# Shaping a minibinder against MraZ

Target, the transcriptional regulator MraZ from Actinomycetota: MFLGEFQHSLDAKGRIILPSKIRSELESGLVITRAPDGCLWVMARADFYAWADRLRERARMGDPRWRDVLRFIFSGAHEDRPDRQGRISVPEHLREHAGLEREVTIAGADDRIEVWKRERWEERRAAAAARMGEDLGDLGF

Starting binder, 70 residues: GKEERKKALQKLYKELDKKMGEEYEKYLAFVAEAAKKGMDPKIAQKIANKYMAPAAKYLNLMLDVDEALQ

This is the structural model for those sequences.
């Protein structure tokens, strides 16, 4: 389980340091991929393939939309392992997908971590907070 | 109860499917326009990926709902 929010930097070689709290769960191997919501997911290798198997099962239902999503995810996937300093390399196409610049946010999301452009993370947090208040108002709270 | 929860999840699935379809149509429209204009395939793919990401978001949520219906 991954929890918390961390402010980090993308270095000149396109690497980020994983928070020490989460390195042990990822040191045996990880996958970085394009996330559906415009960030990057970093998952333990086993968790990625289990999740991918769920997608493959849905794609067998014959819906071409699920097959296109599967192709989108796998064509962007990159296997890596943290180096001795706990860094992982983020390929250029993944940096471009997430719009990553020097300032990044690493956020825990239960079974994975997410890597966000800092400004975009803050915008999505603000939008989520506003939506939560709106939903509660609709219920009369 | 259990039956009401199941019906609520099925309703949510339908709503997610509708939203996904709306985003997927934007993706398809872009791909068709890019092909018509003879856009550089590499550039077209980068832009198509940006349109695909929102559609993929809804499909991932549908996967979670489907699992909850198990």

The target site combines helices, strands and loops. The helices supply nonpolar side chains such as Trp51, Leu55, Trp66, Val69, Phe72 and Ile73, along with Arg54, Arg58, Arg65, Asp68 and His97. The strands add Arg34, Ala35, Pro36, Trp41 and Arg112, and the loops add Asp37 and Asp111.

Every structure and outcome here is a computed prediction, and none has been measured. All mutations are in the binder, and each design is compared with the current lead. At first that is the starting sequence, which the modelling cannot place on the target with confidence.

## Design 1

Q: What do p.Met52Ala, p.Ala56Met, p.Met62Phe and p.Glu67Gln do to the binder's second helix?

A: The predicted effect is negative. The binder has no reliable placement before or after, so contacts cannot explain the loss.

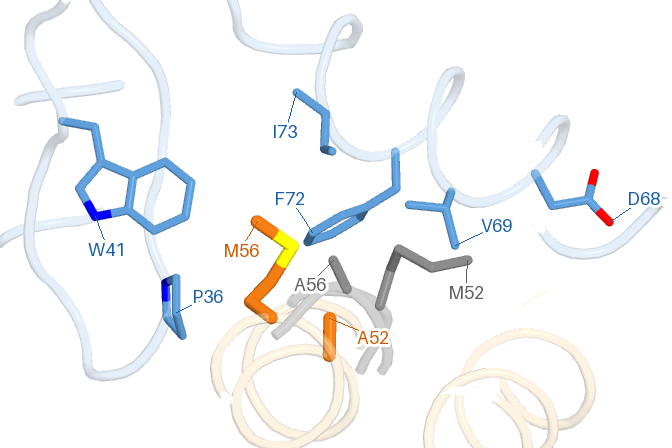
Close-up of p.Ala56Met and p.Met52Ala with target Pro36, Trp41, Val69 and Phe72, showing old side chains in gray, new ones in orange and target residues in blue. These views use one predicted model apiece and draw its polar contacts as dashes; the text follows the consensus of the predictions, so the two can differ.

## Design 2

Q: How does the polar pair p.Asn49Asp and p.Ala53Asn fare in the same helix?

A: It is predicted to be deleterious. One mutation adds a charge and the other an amide, but the binding mode remains too uncertain to say why that hurts.

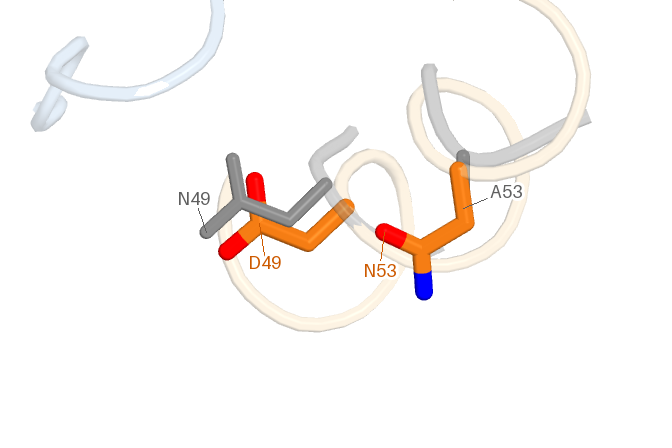
Close-up of p.Ala53Asn and p.Asn49Asp, with the old binder laid onto the new pose and no target residue near enough to draw.

## Design 3

Q: What happens with p.Met20Gln in the first helix and p.Asn49Pro, p.Met52Tyr and p.Leu63Gln in the second?

A: Predicted affinity decreases. Proline can disrupt a helix and glutamine gives up hydrophobic surface, but with no settled interface these are only possibilities.

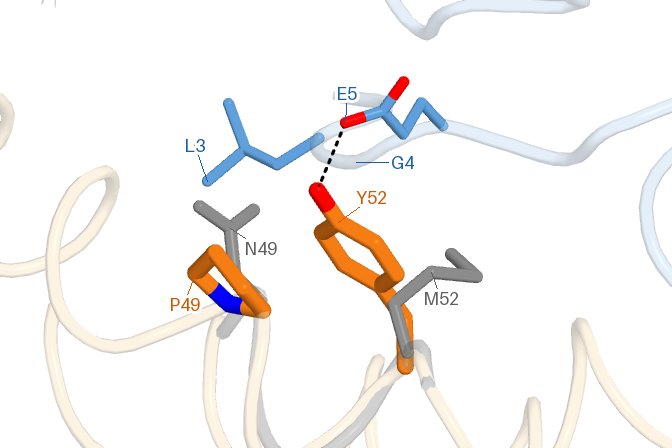
Close-up of p.Met52Tyr and p.Asn49Pro with target Leu3, Gly4 and Glu5, the old binder laid onto the new pose.

## Design 4

Q: What does p.Ala53Asn do by itself?

A: It is predicted to be deleterious. Asparagine suits a helix less well than alanine, which may matter, though there are still no dependable contacts to consult.

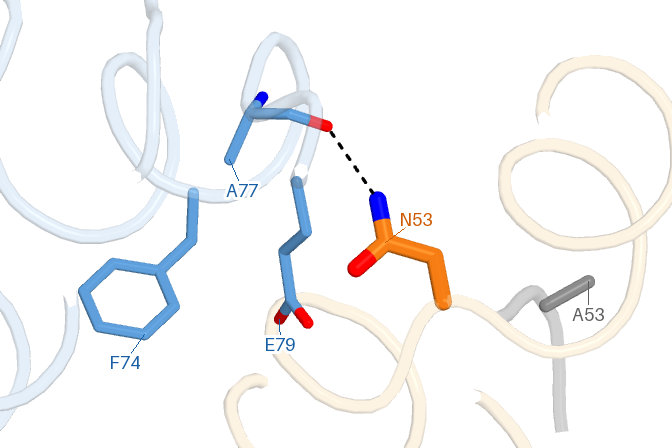
Close-up of p.Ala53Asn with target Phe74, Ala77 and Glu79, the old binder laid onto the new pose.

## Design 5

Q: What about p.Met20Arg and p.Asn49Met, one in each helix?

A: The predicted effect is negative. The binder's position stays unresolved, leaving the result unexplained, and the starting sequence remains the current lead.

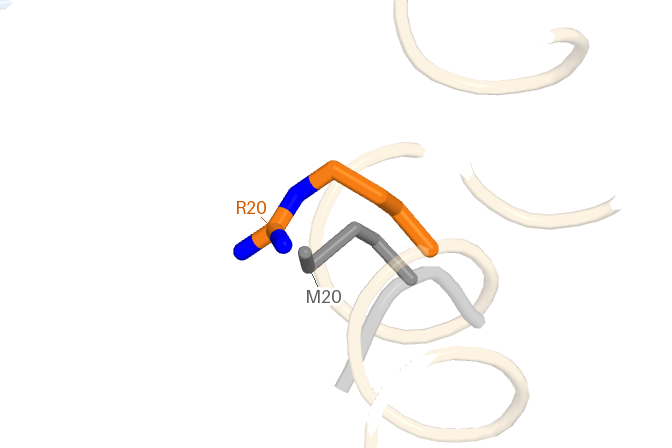
Close-up of p.Met20Arg, with the old binder laid onto the new pose and no target residue near enough to draw.

## Design 6

Q: What follows from shortening two side chains in the second helix, with p.Leu59Ala and p.Glu67Asp?

A: Predicted affinity increases greatly, and a well-defined complex appears. Binder Ala59 rests against target Trp66 and Val69, while binder Asp67 forms a salt bridge with target Arg54. Alanine may let the helix approach more closely than leucine allows, although neither mutation is tested alone. Both are carried forward in the current lead.

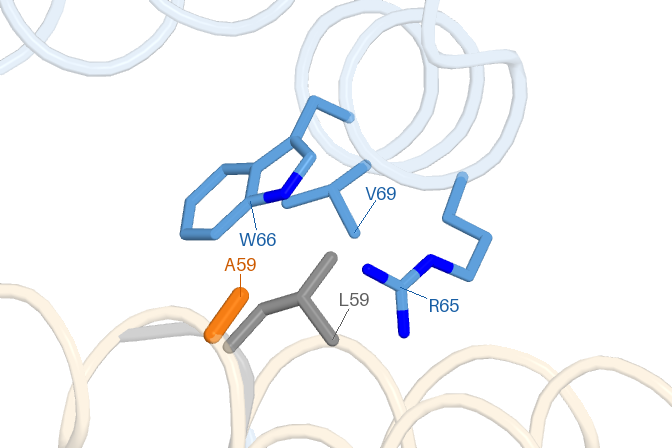
Close-up of p.Leu59Ala with target Arg65, Trp66 and Val69.

## Design 7

Q: How do p.Lys57Arg and p.Leu61Ser affect the second helix?

A: They are predicted to be neutral. Like the lysine, binder Arg57 lies against target Pro36, and it adds a salt bridge to target Asp37. Binder Leu63 also gains target Trp51, but Ser61 gives up the leucine's contact with target Phe141. Gains and losses may cancel, and neither mutation is kept.

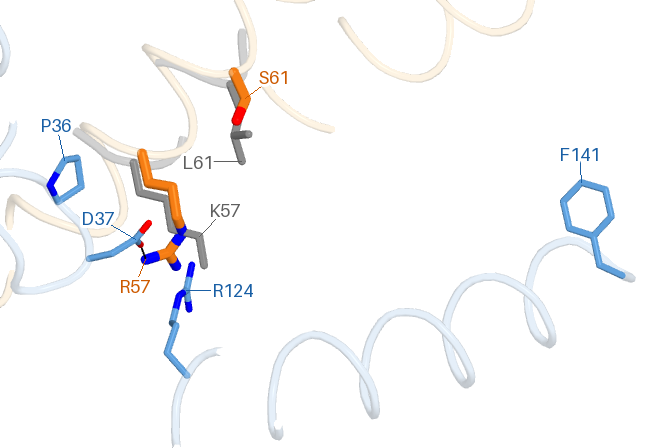
Close-up of p.Lys57Arg and p.Leu61Ser with target Pro36, Asp37, Arg124 and Phe141.

## Design 8

Q: What is the effect of p.Gly21Ser in the first helix?

A: It is predicted to be strongly deleterious, and the binder no longer docks convincingly. Binder Gly21 only grazes target Arg65 in the current lead, so the contacts do little to explain such a large drop.

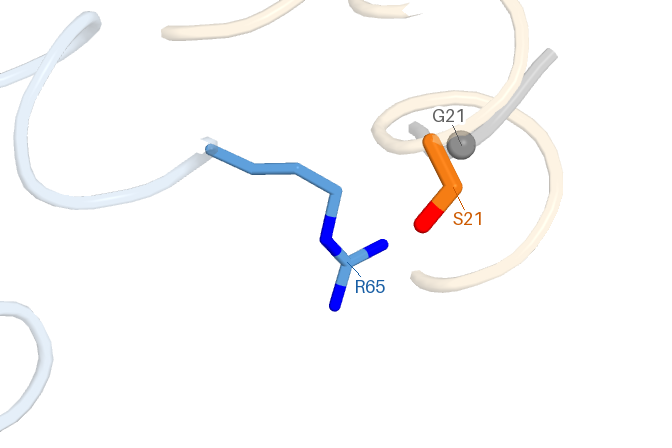
Close-up of p.Gly21Ser with target Arg65, the variant laid onto the earlier design's pose.

## Design 9

Q: What does p.Tyr24Lys do, one turn further along?

A: Predicted affinity decreases sharply. Binder Tyr24 lies against target Arg65 and Asp68 and hydrogen-bonds to the latter, whereas the lysine variant has no dependable placement. Lysine could in principle pair with the aspartate, but it lacks the flat ring and would bring positive charge near the arginine. Tyrosine's combination of ring and hydroxyl probably suits this spot.

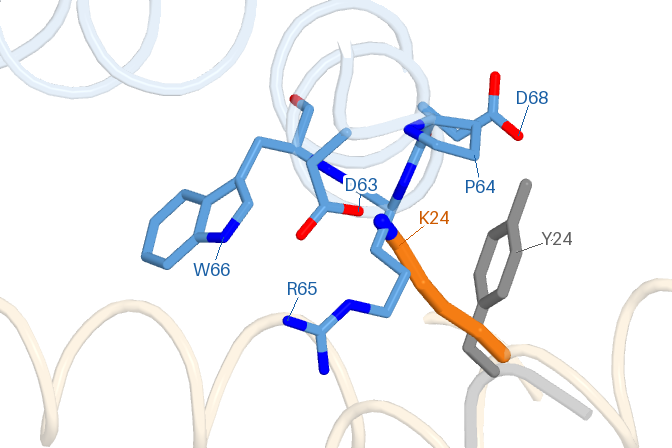
Close-up of p.Tyr24Lys with target Pro64, Arg65 and Asp68, the variant laid onto the earlier design's pose.

## Design 10

Q: How do p.Leu12Ala, p.Tyr24Trp, p.Asn49Leu and p.Leu63Glu fare together?

A: The predicted effect is strongly negative, and the binding mode becomes uncertain. In the current lead, binder Leu12 brushes target Leu139 and binder Asn49 touches target Phe72. Binder Leu63 nestles among target Arg54, Leu55 and Trp66, a largely greasy setting that may reject glutamate. Tryptophan also lacks the hydroxyl of binder Tyr24. Either could matter, but neither is isolated.

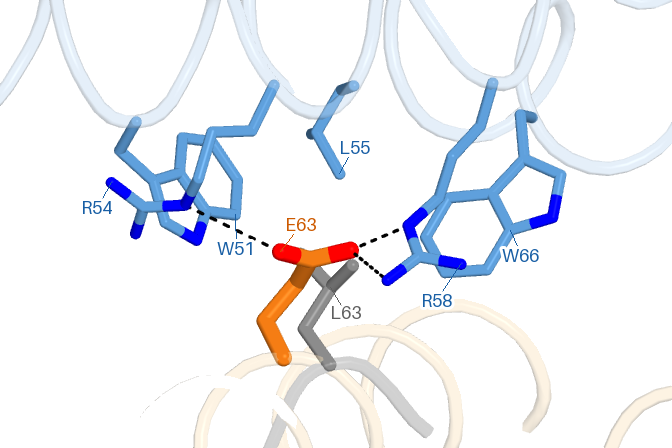
Close-up of p.Leu63Glu with target Trp51, Arg54, Leu55, Arg58 and Trp66.

## Design 11

Q: What does p.Ala56Met do alone in the second helix?

A: It is predicted to be beneficial. Alanine touches target Pro36, Val69 and Phe72, and methionine keeps these while reaching target Trp41, Trp51 and Ile73. Its flexible, nonpolar chain appears to fill a hydrophobic pocket, although binder Ala59 loses target Val69. The mutation joins the current lead, despite having been part of the unsuccessful combination in design 1.

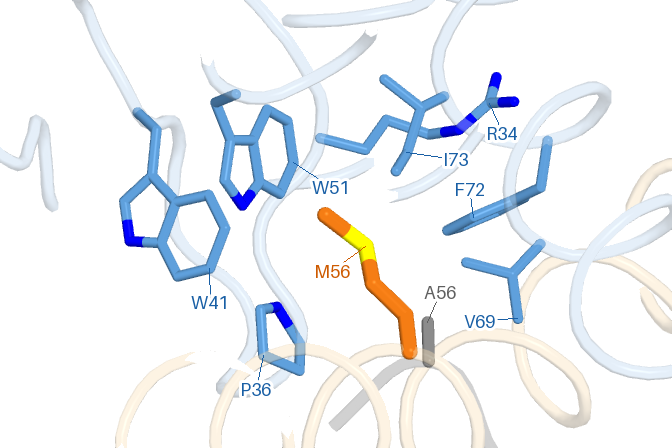
Close-up of p.Ala56Met with target Pro36, Trp41, Trp51, Val69, Phe72 and Ile73.

## Design 12

Q: What comes of p.Asn49Phe, p.Met56Phe, p.Met62Phe and p.Leu63Asn, all in the second helix?

A: Predicted affinity decreases greatly. Binder Phe49 adds target Arg34 and His97, and binder Phe62 adds target Arg58. However, binder Phe56 loses target Val69 and Phe72. Binder Asn63 gains hydrogen bonds but gives up target Leu55 and Trp66, and binder Asp17 ends up near the like-charged target Asp63. The new contacts seem a poor exchange for the lost hydrophobic packing, though no single mutation can be blamed.

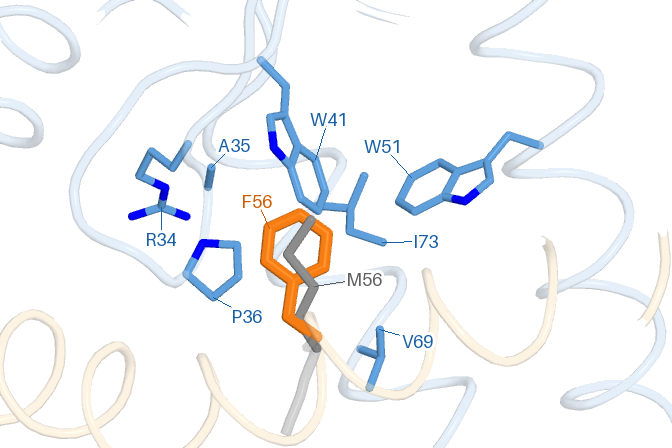
Close-up of p.Met56Phe with target Pro36, Trp41, Trp51, Val69 and Ile73.

## Design 13

Q: What about p.Tyr13Trp and p.Tyr27His in the first helix, with p.Ala55Glu and p.Lys57Ile in the second?

A: The set is predicted to be strongly deleterious, and no reliable complex remains. Binder Tyr13 hydrogen-bonds to target Arg58 in the current lead, and binder Tyr27 skims target Asp68 and Arg71. Binder Ala55 and Lys57 sit by target Val69 and Pro36, respectively. Losing that hydrogen bond or putting a charge beside the valine could each contribute.

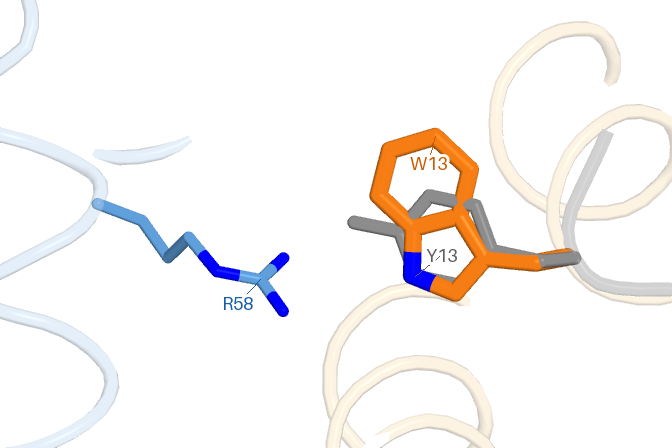
Close-up of p.Tyr13Trp with target Arg58, the variant laid onto the earlier design's pose.

## Design 14

Q: How does p.Gly21Ser behave now that the binder carries Met56?

A: This time it is predicted to be neutral. Serine hydrogen-bonds to target Arg65, which glycine only brushes, but brings no net gain and is not kept. Since only position 56 differs from design 8, the better-filled pocket may make the interface more tolerant.

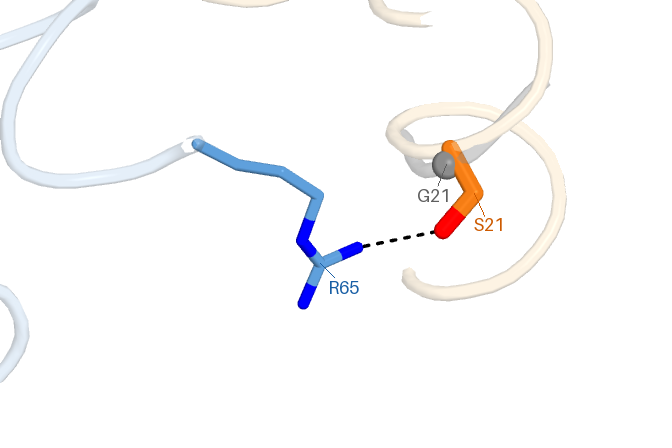
Close-up of p.Gly21Ser with target Arg65.

## Design 15

Q: What is the effect of p.Asn60Tyr, one turn from binder Met56?

A: The predicted effect is negative. Asparagine touches target Trp41 and hydrogen-bonds to target Trp51. Tyrosine instead bonds to the backbone of target Arg34 and presses against target Pro36, Trp41, Trp51 and Ile73. Binder Ala59 regains target Val69, but binder Met56 loses both tryptophans. In this setting, the ring seems to compete with methionine for the pocket.

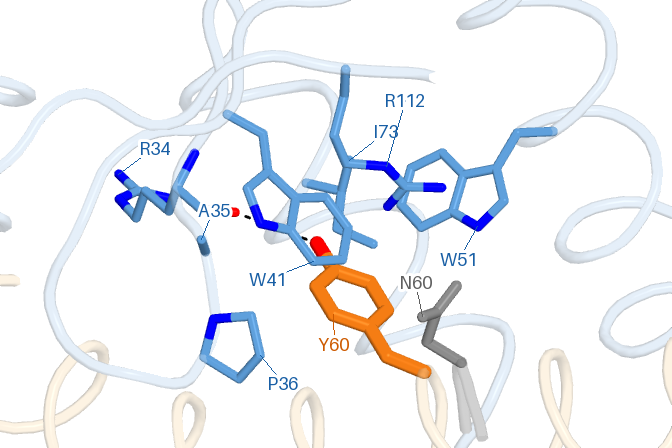
Close-up of p.Asn60Tyr with target Arg34, Pro36, Trp41, Trp51 and Ile73.

## Design 16

Q: How do p.Asn49Val, p.Ala53Ile, p.Asn60Trp and p.Asp66Gln fare in the second helix?

A: Predicted affinity decreases. Binder Val49 adds target Arg34, and binder Ile53 adds target Phe72 and His97. Binder Trp60 meets target Trp41, Met43 and Trp51, while binder Met56 again loses both tryptophans. Two salt bridges also disappear, from binder position 66 to target Arg58 and from binder Lys46 to target Glu96. Crowding and lost charge pairs plausibly outweigh the added packing.

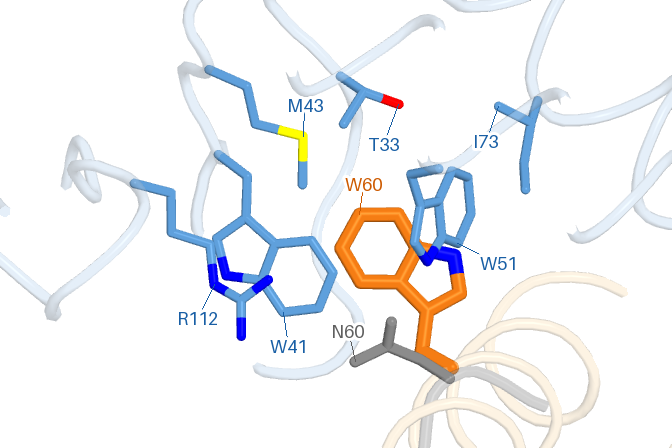
Close-up of p.Asn60Trp with target Trp41, Met43, Trp51 and Ile73.

## Design 17

Q: What results from p.Ala53Leu, p.Ala55Leu, p.Asn60Tyr and p.Asp64Lys in the same helix?

A: The predicted effect is positive, and all four pass into the current lead. Binder Leu53 extends beyond target Pro36 to Ala35, Phe72 and His97. Binder Leu55 settles against target Val69, which binder Met52 and Met56 relinquish. Binder Lys64 forms a salt bridge with target Asp111, replacing the aspartate's faint contact with target Arg54.

Binder Tyr60 now hydrogen-bonds to target Asp111 and Arg112, and it shares target Trp41 and Trp51 with binder Met56. Tyrosine alone is unfavorable in design 15, so its neighbors may help it sit differently, but the credit belongs to the set.

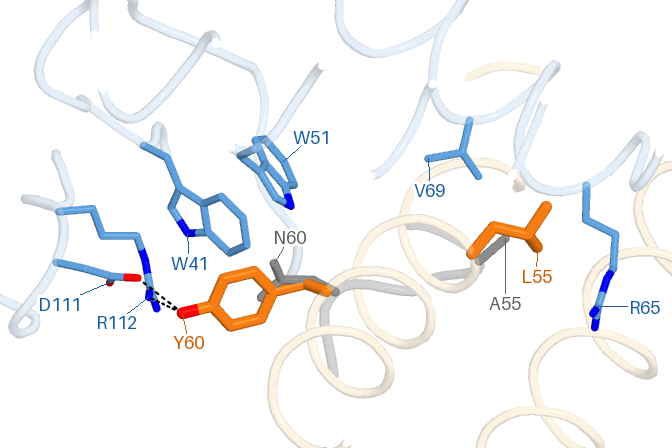
Close-up of p.Asn60Tyr and p.Ala55Leu with target Trp41, Trp51, Val69, Asp111 and Arg112.

## Design 18

Q: What do p.Asn49His, p.Leu55Pro, p.Tyr60His and p.Asp67Tyr do to that helix?

A: They are predicted to be neutral, and are not kept. Binder His49 retains target Phe72, while binder His60 hydrogen-bonds to target Trp51 in place of Asp111 and Arg112. Binder Pro55 hardly reaches target Val69, and binder Tyr67 loses the salt bridge to target Arg54. Binder Met52 and Met56 regain target Val69, which may compensate, but the contacts do not fully explain this tolerance.

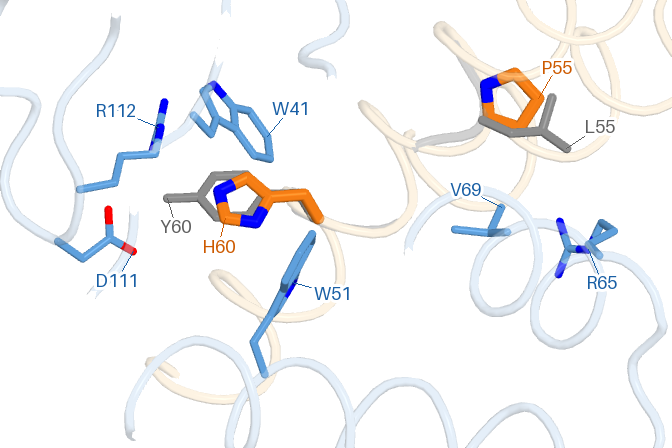
Close-up of p.Tyr60His and p.Leu55Pro with target Trp41, Trp51, Val69, Asp111 and Arg112.

## What MraZ wants from a binder

The best design overall is design 17: GKEERKKALQKLYKELDKKMGEEYEKYLAFVAEAAKKGMDPKIAQKIANKYMLPLMKYAYLMLKVDDALQ

It carries p.Ala53Leu, p.Ala55Leu, p.Ala56Met, p.Leu59Ala, p.Asn60Tyr, p.Asp64Lys and p.Glu67Asp. Its interface is confidently modelled, and its predicted binding is far better than the starting binder's.

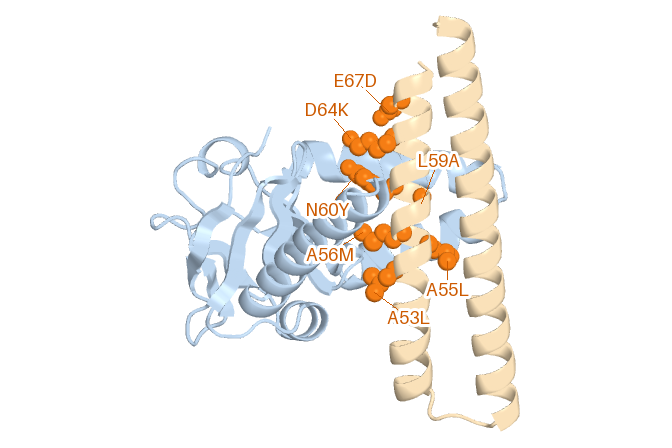
The whole final complex, with the target in pale blue, the binder in pale orange and side chains that differ from the start as orange spheres.

The predictions favor a nonpolar face on the binder's second helix. Flexible Met56 has the clearest support, filling the pocket lined by target Trp41, Trp51, Phe72 and Ile73. Around it, binder Leu53 covers target Pro36 and Phe72, small Ala59 fits against target Trp66, and binder Leu63 meets target Leu55 and Trp66.

Polar groups complete the modelled interface. In the first helix, binder Tyr13, Asp17 and Tyr24 engage target Arg58, Arg65 and Asp68, respectively, with tyrosine strongly preferred to lysine at 24. In the second, binder Asp66 and Asp67 pair with target Arg58 and Arg54, and binder Tyr60 and Lys64 reach target Asp111. Binder positions 49, 55, 60 and 67 show some latitude when changed together.

The predictions argue against replacing binder Tyr24, and against a large ring at 60 that displaces Met56 from the tryptophans. Polar replacements for binder Leu63 also look risky, though they appear only in combinations. Above all, the predictions favor new contacts that leave the existing hydrophobic packing largely intact.